# Substitutions in a minibinder against a Stenotrophomonas Lar family protein

The target is a Lar family restriction alleviation protein from Stenotrophomonas.

Target sequence: MSEIELKTCPFCGAKPETGPWQKHGLTVQCSSSLTDCPIGPAYSHYEPVGAAAAWNTRAPQWQPIESAPKTTRSILVWCPERQNQYMVYWDRLGAGEWRNFGGCTVLTEVPTHWQPLPAAPEAV

Starting binder sequence: SSPEIVFKFAKDVTLEQVEKAFNQQANYKKFYRDDNGKLVEVKSPEEALRVVRETGKGIIFKPLGYKPSQ

Co-folded model of the target and the binder:
């Protein structure tokens, strides 16, 4: 059975450490918790793969445009020409191009990076 | 199926650092455990910082559908 690869702590970069949680579960936490890590994240799950998956999940970051989903769901793209970001979607029914959301015009700048849109805010 | 998440913020953590942590976990409700063992919701990073500095308690993250027991 392959060992699950754990990323470094997203807040301080230290190696993670693991320990037992309940009878059969796992905790993954920052090895510098309570010392050099200001955040001290700890993720526990009754299934070890669940703890590892939660630990490895990171906030969206700019990714190379080649990995962008080409769907009608909008994303944010970064265009270095004018140093702007745009909300765009892929027009698979047309010429296969990115289009600006709202106006539906073709994006004329060349995007180099993308990220998912932020989640909707919590209702008040 | 969701994990139990606890962040044990350092006593000298900054508001910016708490905000960053909360943004990474935006899809979770945040709680602290009071002296009676009851989960109390934390509504903002500012409140979380106050709790950490005054009590030293960790911040517990629960899924949005979580309903604390009485």
């Amino acid at each position: 059975m392959s060992e699950i690869e754990l990323k470094t702590c997203p807040f301080c970069g230290a190696k993670p450490e693991t320990g037992p949680w309940q009878k059969h579960g796992l905790t993954v936490q920052c090895s510098s918790s309570l010392t050099d890590c200001p955040i001290g994240p700890a993720y526990s799950h009754y299934e070890p793969v669940g703890a590892a998956a939660a630990w490895n999940t990171r906030a969206p970051q700019w990714q190379p445009i080649e990995s962008a989903p080409k769907t009608t769901r909008s994303i944010l793209v970064w265009c270095p020409e004018r140093q702007n970001q745009y909300m765009v979607y892929w027009d698979r029914l047309g010429a296969g191009e990115w289009r600006n959301f709202g106006g539906c015009t073709v994006l004329t700048e060349v995007p180099t990076h993308w990220q998912p849109l932020p989640a909707a805010p919590e209702a008040v | 199926s969701s994990p139990e998440i606890v962040f044990k913020f350092a006593k000298d953590v900054t508001l910016e650092q708490v905000e960053k942590a909360f943004n990474q976990q935006a899809n979770y409700k945040k709680f602290y455990r009071d002296d009676n063992g009851k989960l109390v919701e934390v509504k903002s990073p500012e409140e979380a910082l106050r709790v950490v500095r005054e009590t030293g308690k960790g911040i517990i993250f629960k899924p949005l559908g979580y309903k604390p027991s009485q």

All structures and binding changes described here are computed predictions, not measurements.

## Design 1: V6I

Val6, in the binder's first strand, forms a backbone hydrogen bond with target Ala42. Set against the starting design, which is the initial reference, the V6I variant is predicted to be an equivalent binder. Ile6 keeps that bond, and its extra carbon finds no new partner. The reference stands.

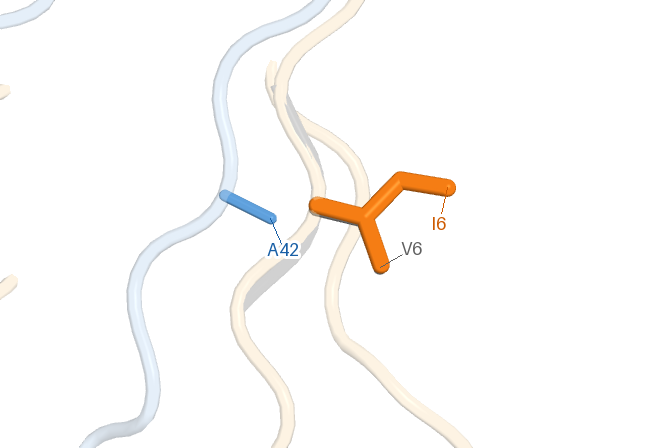
V6I near target Ala42, with the old binder overlaid on the new pose (old side chain gray, new orange, target residues blue). In every panel, a dashed line is a polar contact in that particular model; the text goes by what most predictions agree on, which may be fewer bonds.

## Design 2: V6A+K8R

Binder Val6 pairs with target Ala42, and loop residue Lys8 with target Ile39 and Gly40, all through backbone hydrogen bonds. According to the prediction, V6A+K8R binds worse than the reference and is dropped. These bonds persist and Arg8 reaches target Leu34, while binder Phe9 loses its backbone bond to target Ile39. That bond also disappears harmlessly with V6I, so the contacts leave the decline unexplained.

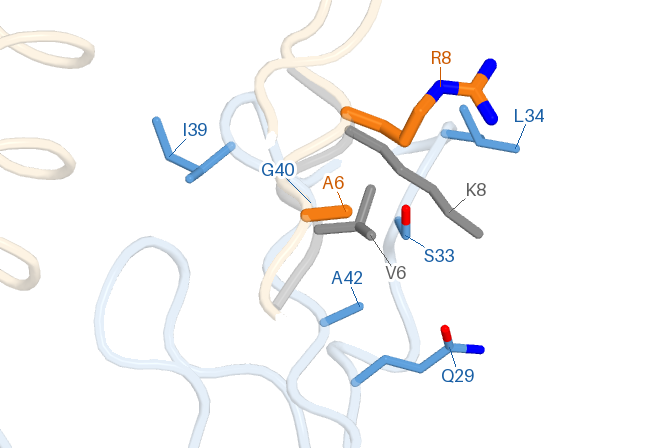
V6A+K8R with target Leu34, Ile39, Gly40 and Ala42.

## Design 3: F7M+Q17M

Phe7, in the binder's strand, lies against target Phe11, Ile39, Pro41 and Tyr43; Gln17, in its first helix, touches target Pro38. With F7M+Q17M, predicted affinity holds, and the reference is retained. Met7 reaches only Phe11 and Ile39, but Met17 adds Ile39 and binder Lys20 meets Phe11. New hydrophobic contact from the helix may offset the missing ring.

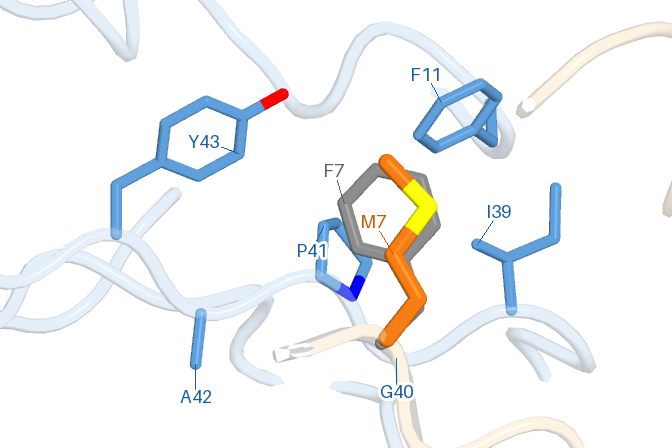
F7M with target Phe11, Ile39, Pro41 and Tyr43.

## Design 4: F7L+F9H

Binder Phe7 covers the hydrophobic patch around target Phe11, while Phe9, in the following loop, rests on target Ile39. The computed affinity of F7L+F9H shows a steep decline from the reference, and the pair is discarded. The complex cannot be modelled reliably. Removing both phenyl rings may undermine packing around Ile39, though their contributions cannot be separated.

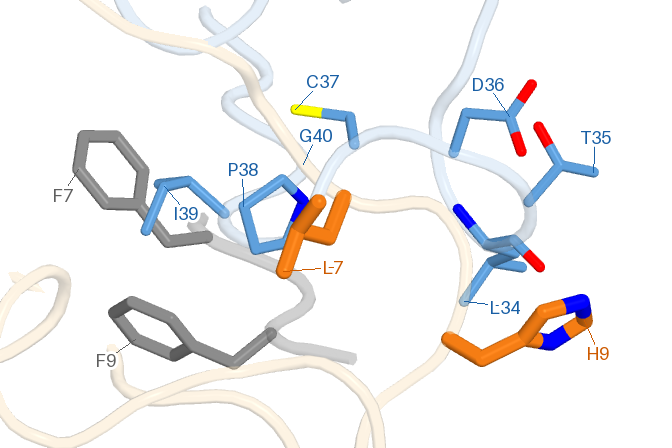
F7L+F9H overlaid on the earlier pose, near target Pro38, Ile39 and Gly40.

## Design 5: S1Y+E4F

The binder's terminal Ser1 hydrogen-bonds through its backbone to target His45; strand residue Glu4 touches target Trp21 and pairs with the Ser44 backbone. For S1Y+E4F, predicted binding is unchanged, so the reference stays. Tyr1 adds contact with target Tyr46, and Phe4 packs against both Trp21 and Ser44. Extra aromatic surface at this end apparently offers little.

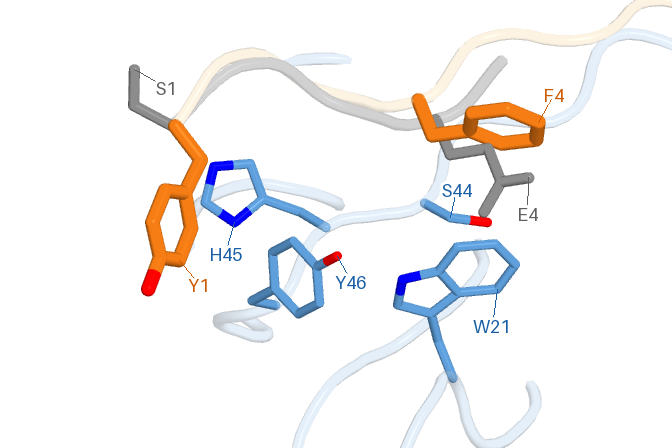
S1Y+E4F with target Trp21, Ser44, His45 and Tyr46.

## Design 6: F7W+Q25F

Binder Phe7 contacts target Phe11, Ile39, Pro41 and Tyr43, and Gln25, just beyond the helix, grazes that same tyrosine. Set against the reference, F7W+Q25F is a far weaker predicted binder and is abandoned. No dependable pose emerges. Two enlarged side chains may crowd the surface around Tyr43.

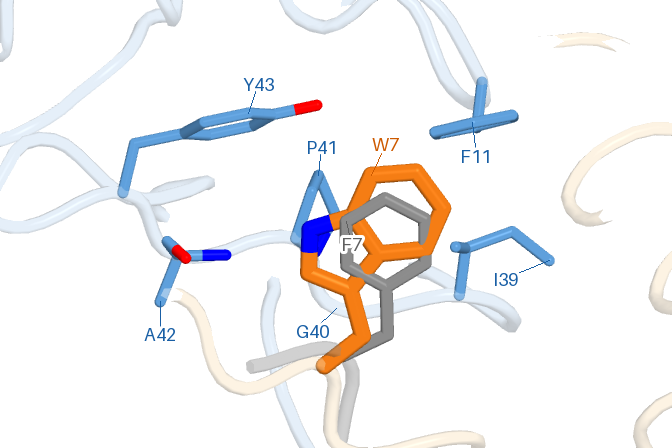
F7W overlaid on the earlier pose, with target Phe11, Ile39, Pro41 and Tyr43.

## Design 7: Q24F

Gln24, in the binder's first helix, touches target Phe11. According to the prediction, the Q24F variant binds better than the reference and replaces it. Phe24 contacts target Pro10 and Gln61 as well as Phe11, and binder Lys20 also settles against Phe11. An aromatic ring probably covers this nonpolar proline and phenylalanine surface better than a polar amide does.

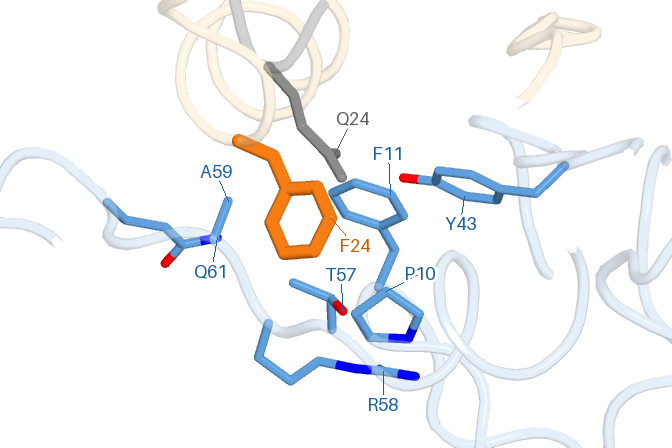
Q24F with target Pro10, Phe11 and Gln61.

## Design 8: P3W+F9N

Pro3, in the binder's strand, sits against target His45 and Ala54, while binder Phe9 covers target Ile39. As a result of P3W+F9N, predicted affinity falls sharply, and the Q24F reference is kept. The variant has no trustworthy placement on the target. Asparagine is a poor chemical match for Ile39, but the bulky Trp3 could also be responsible.

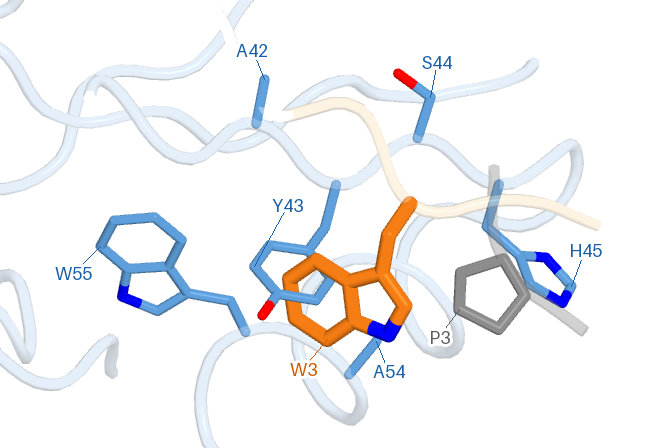
P3W overlaid on the earlier pose, near target His45 and Ala54.

## Design 9: Q17E+F24A

On the binder's helix, Gln17 touches target Pro38, and Phe24 touches target Pro10, Phe11 and Gln61. The modelled affinity of Q17E+F24A declines from the reference, which remains in place. Glu17 still meets Pro38, but Ala24 reaches only Phe11, and the binder's N-terminal end loses some contacts. Loss of the ring is a plausible cause, although the new charge may contribute.

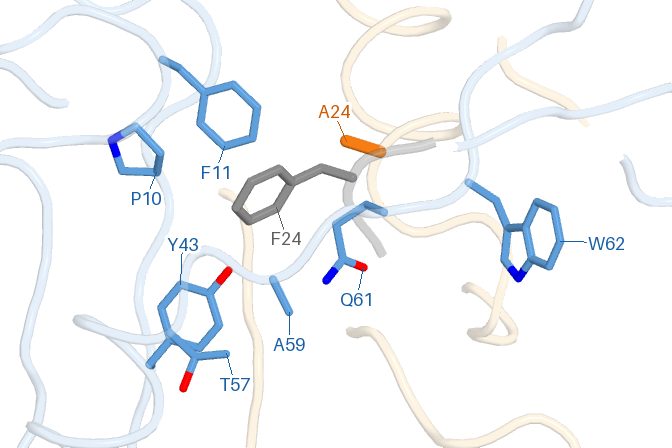
F24A with target Pro10, Phe11 and Gln61.

## Design 10: E4R+K8R

Binder Glu4 lies against target Trp21; in the current reference, Lys8 hydrogen-bonds to target Gln29 as well as to the Ile39 and Gly40 backbone. For E4R+K8R, predicted binding is improved, and this design becomes the reference. Arg4 keeps Trp21, both positions keep their backbone pairing, and the Gln29 bond disappears. The contacts do not explain the gain; added positive charge or a cation–π interaction with Trp21 might help.

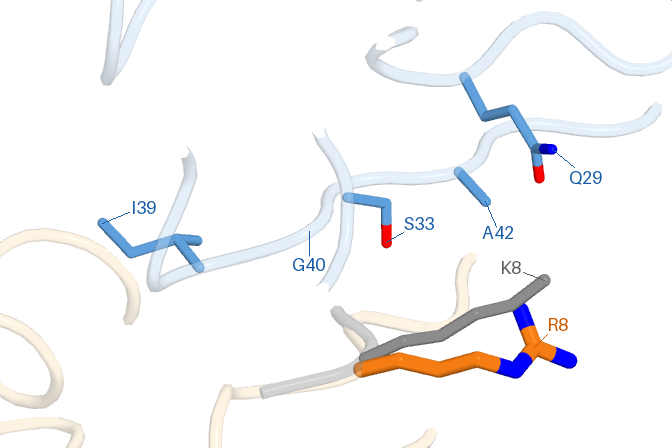
K8R with target Gln29, Ile39 and Gly40.

## Design 11: F9Y+F24L

Binder Phe9 rests on target Ile39, and Phe24 now lies against target Pro10, Phe11 and Arg58. Compared with the reference, F9Y+F24L is expected to be a much weaker binder and is rejected. Yet Tyr9 keeps Ile39 and bonds to its backbone, while Leu24 keeps its neighbours and adds target Ala59. The contacts offer no explanation, but one or both sites may fit phenylalanine particularly well.

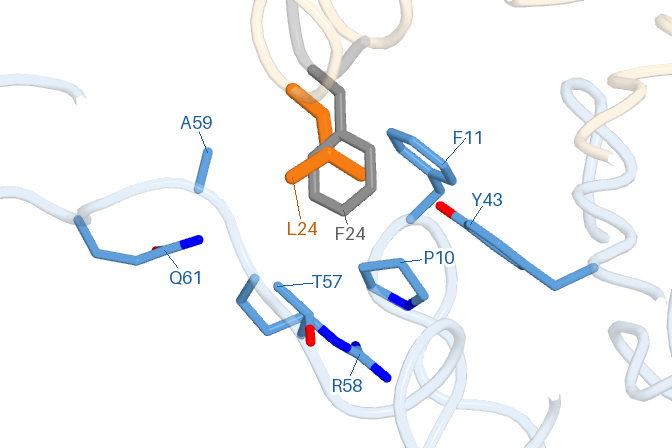
F24L with target Pro10, Phe11, Arg58 and Ala59.

## Design 12: P3R+A10R

Binder Pro3 touches target Ala54, and loop residue Ala10 packs against target Pro38 and pairs with its backbone. The prediction has P3R+A10R binding better than the reference, so both substitutions are carried forward. Arg10 extends over target Leu34 and Thr35, hydrogen-bonding to the Thr35 backbone. Arg3 lies against target His45, binder Ser2 pairs with target Tyr46, and binder Ser1 switches from His45 to target Gln22. Added contact at either end of the strand could account for the gain.

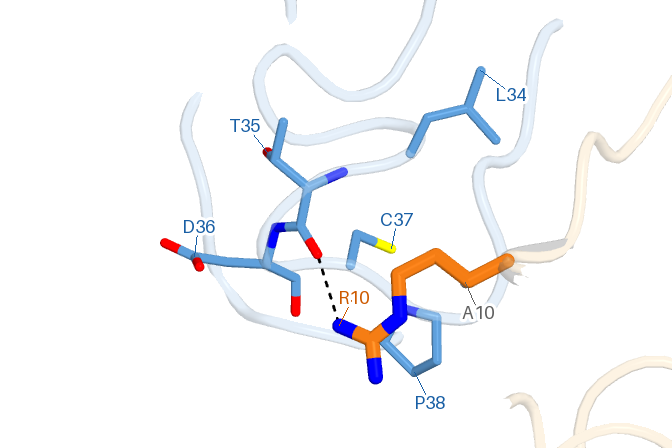
A10R with target Leu34, Thr35 and Pro38, the old binder overlaid on the new pose.

## Design 13: V6N+R8A

Binder Val6 and Arg8 make backbone bonds, the former to target Ala42 and the latter to target Ile39 and Gly40. With V6N+R8A, computed affinity holds, and the reference is unchanged. All these bonds survive, and Ala8 touches target Leu34. Both positions seem to act mainly through the main chain.

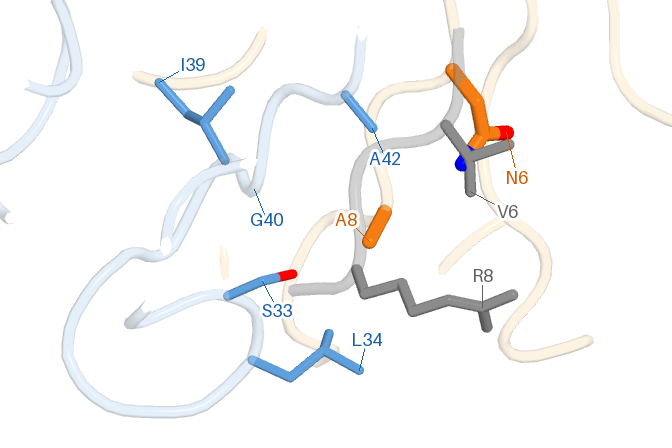
V6N+R8A with target Leu34, Ile39, Gly40 and Ala42.

## Design 14: R10E

Binder Arg10 spans target Leu34, Thr35 and Pro38 and hydrogen-bonds to the Thr35 backbone. The predicted affinity of R10E falls below that of the reference, so arginine stays. Glu10 retains Leu34 and Pro38 but loses Thr35 entirely. A carboxylate cannot donate a hydrogen bond to a backbone carbonyl, and it may also be repelled by nearby target Asp36.

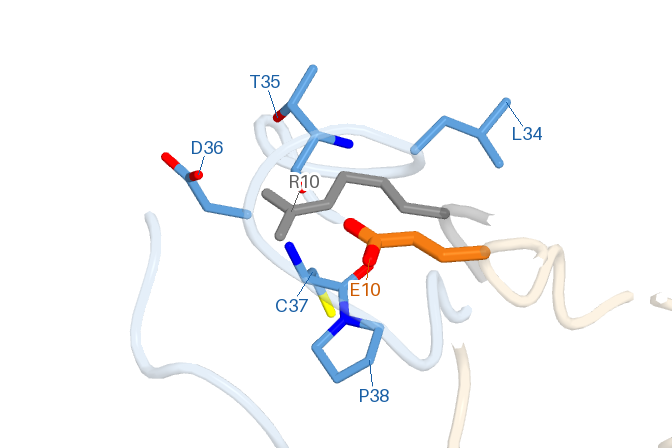
R10E with target Leu34, Thr35, Asp36 and Pro38.

## Design 15: F9W+N27A

Binder Phe9 contacts target Ile39, and loop residue Asn27 only brushes target Trp62. For F9W+N27A, predicted binding is greatly weakened, and neither substitution is kept. Trp9 stays on Ile39 and Ala27 packs against Trp62, but binder Arg10 no longer packs on target Thr35, nor binder Gln17 on Ile39. The larger ring may disturb its neighbours, though N27A could share the cost.

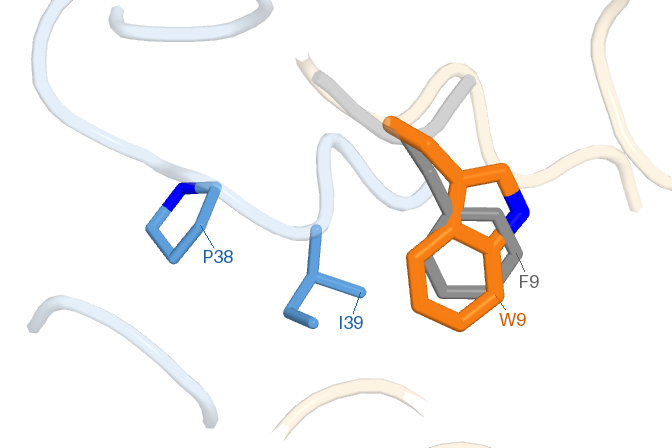
F9W with target Pro38 and Ile39.

## Design 16: R4Q+F7R

In the binder's strand, Arg4 touches target Trp21, and Phe7 touches target Phe11, Ile39, Pro41 and Tyr43. Set against the reference, R4Q+F7R is a far poorer predicted binder and is discarded. Its position on the target is left uncertain. Burying a charge in the hydrophobic patch is the likelier problem, although R4Q is not tested alone.

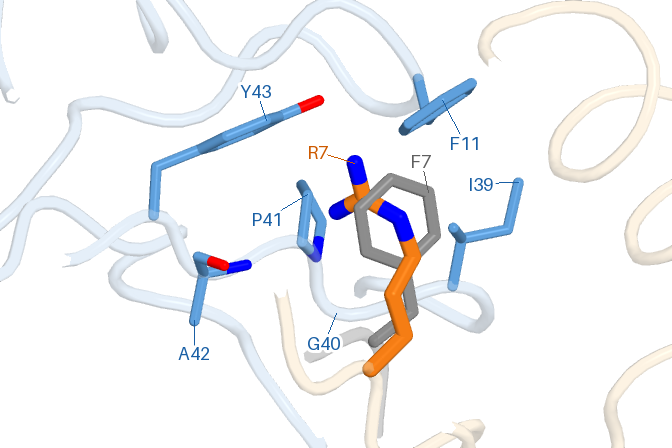
F7R overlaid on the earlier pose, with target Phe11, Ile39, Pro41 and Tyr43.

## Design 17: I5Y+R8K

Binder strand residue Ile5 packs against target Tyr43, while Arg8 pairs with the backbone of target Ile39 and Gly40. According to the prediction, I5Y+R8K binds worse than the reference, which is retained. Lys8 preserves the pairing and Tyr5 adds target Ala54, but binder Gln25 loses its packing against Tyr43. Since position 8 accepts alanine in design 13, crowding by Tyr5 is a reasonable but unproven explanation.

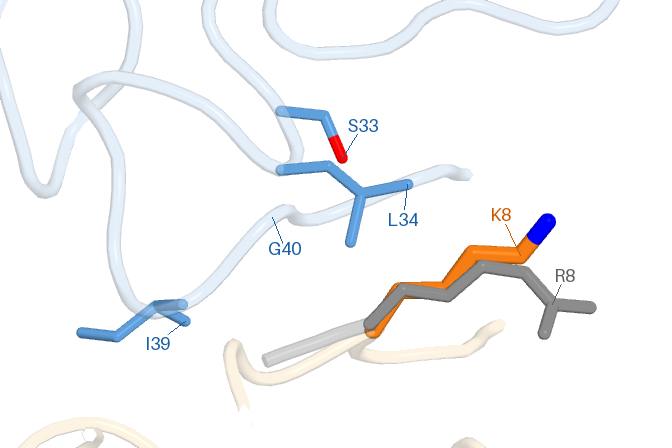
R8K with target Leu34, Ile39 and Gly40.

## Design 18: V13S

Val13, in the loop before the binder's helix, touches target Pro38. As a result of V13S, predicted affinity neither rises nor falls appreciably, and valine is kept. Ser13 hydrogen-bonds to the Pro38 backbone, while binder Arg10 loses its own bond there. One interaction appears to be traded for another.

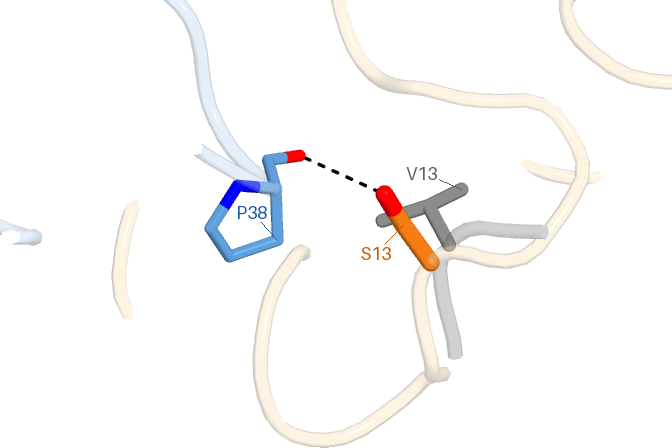
V13S with target Pro38.

## Design 19: R3Y+R4E

Binder Arg3 lies against target His45, and Arg4 touches target Trp21 and pairs with Ser44. The computed affinity of R3Y+R4E shows no real departure from the reference, which stands. Tyr3 keeps His45, and Glu4 keeps the backbone pairing but leaves Trp21. Neither arginine seems essential, which weakens the case for a decisive cation–π interaction at position 4.

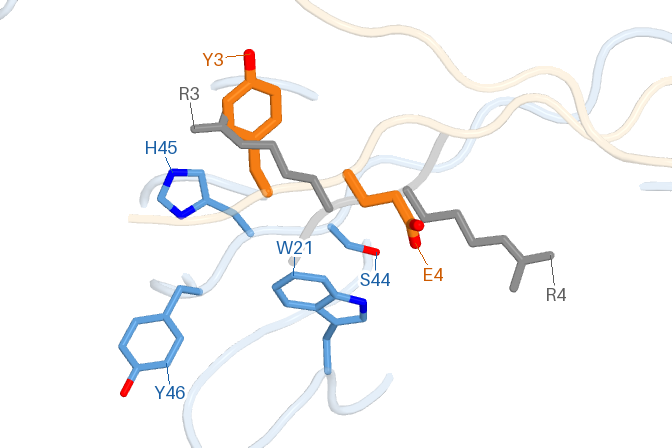
R3Y+R4E with target Trp21, Ser44, His45 and Tyr46.

## What the predictions favor

The best binder overall is design 12, which carries P3R+E4R+K8R+A10R+Q24F. Its interface is modelled with confidence, and it is predicted to bind far better than the starting design.

Final binder sequence: SSRRIVFRFRKDVTLEQVEKAFNFQANYKKFYRDDNGKLVEVKSPEEALRVVRETGKGIIFKPLGYKPSQ

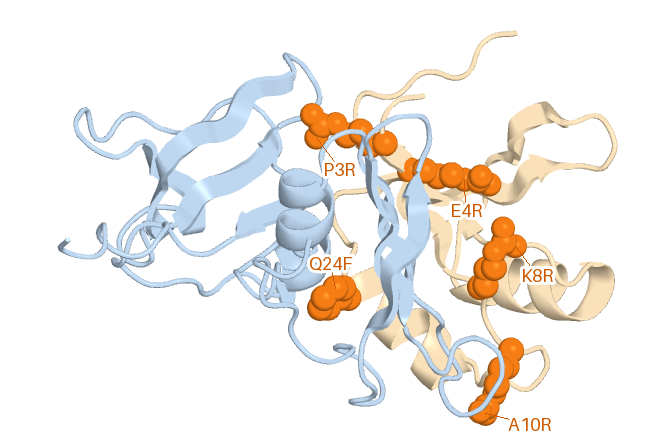
The final complex, with the target pale blue, the binder pale orange and side chains that differ from the start as orange spheres.

The predictions favor a binder strand and adjoining loops that pair with the target backbone from Pro38 to Tyr46, using binder positions 2, 4, 6, 8 and 10. Side chains at 4, 6 and 8 are fairly tolerant, as are those at 1, 3 and 13, although a pair containing V6A lowers predicted affinity.

The hydrophobic contacts appear more demanding. The favored set is binder Phe7 on target Phe11, Ile39, Pro41 and Tyr43, binder Phe9 on Ile39, a compact binder Ile5 on Tyr43, and binder Phe24 on target Pro10 and Phe11. At binder position 10, the predictions favor arginine, whose long side chain can reach the target Thr35 backbone, over glutamate.

The predictions disfavor designs that replace binder Phe9, shrink Phe24, put tyrosine at 5, or put leucine, tryptophan or arginine at 7, where only methionine is tolerated as a replacement, alongside Q17M. These warnings all come from paired substitutions; the clearest single-residue evidence supports phenylalanine at 24 and arginine at 10.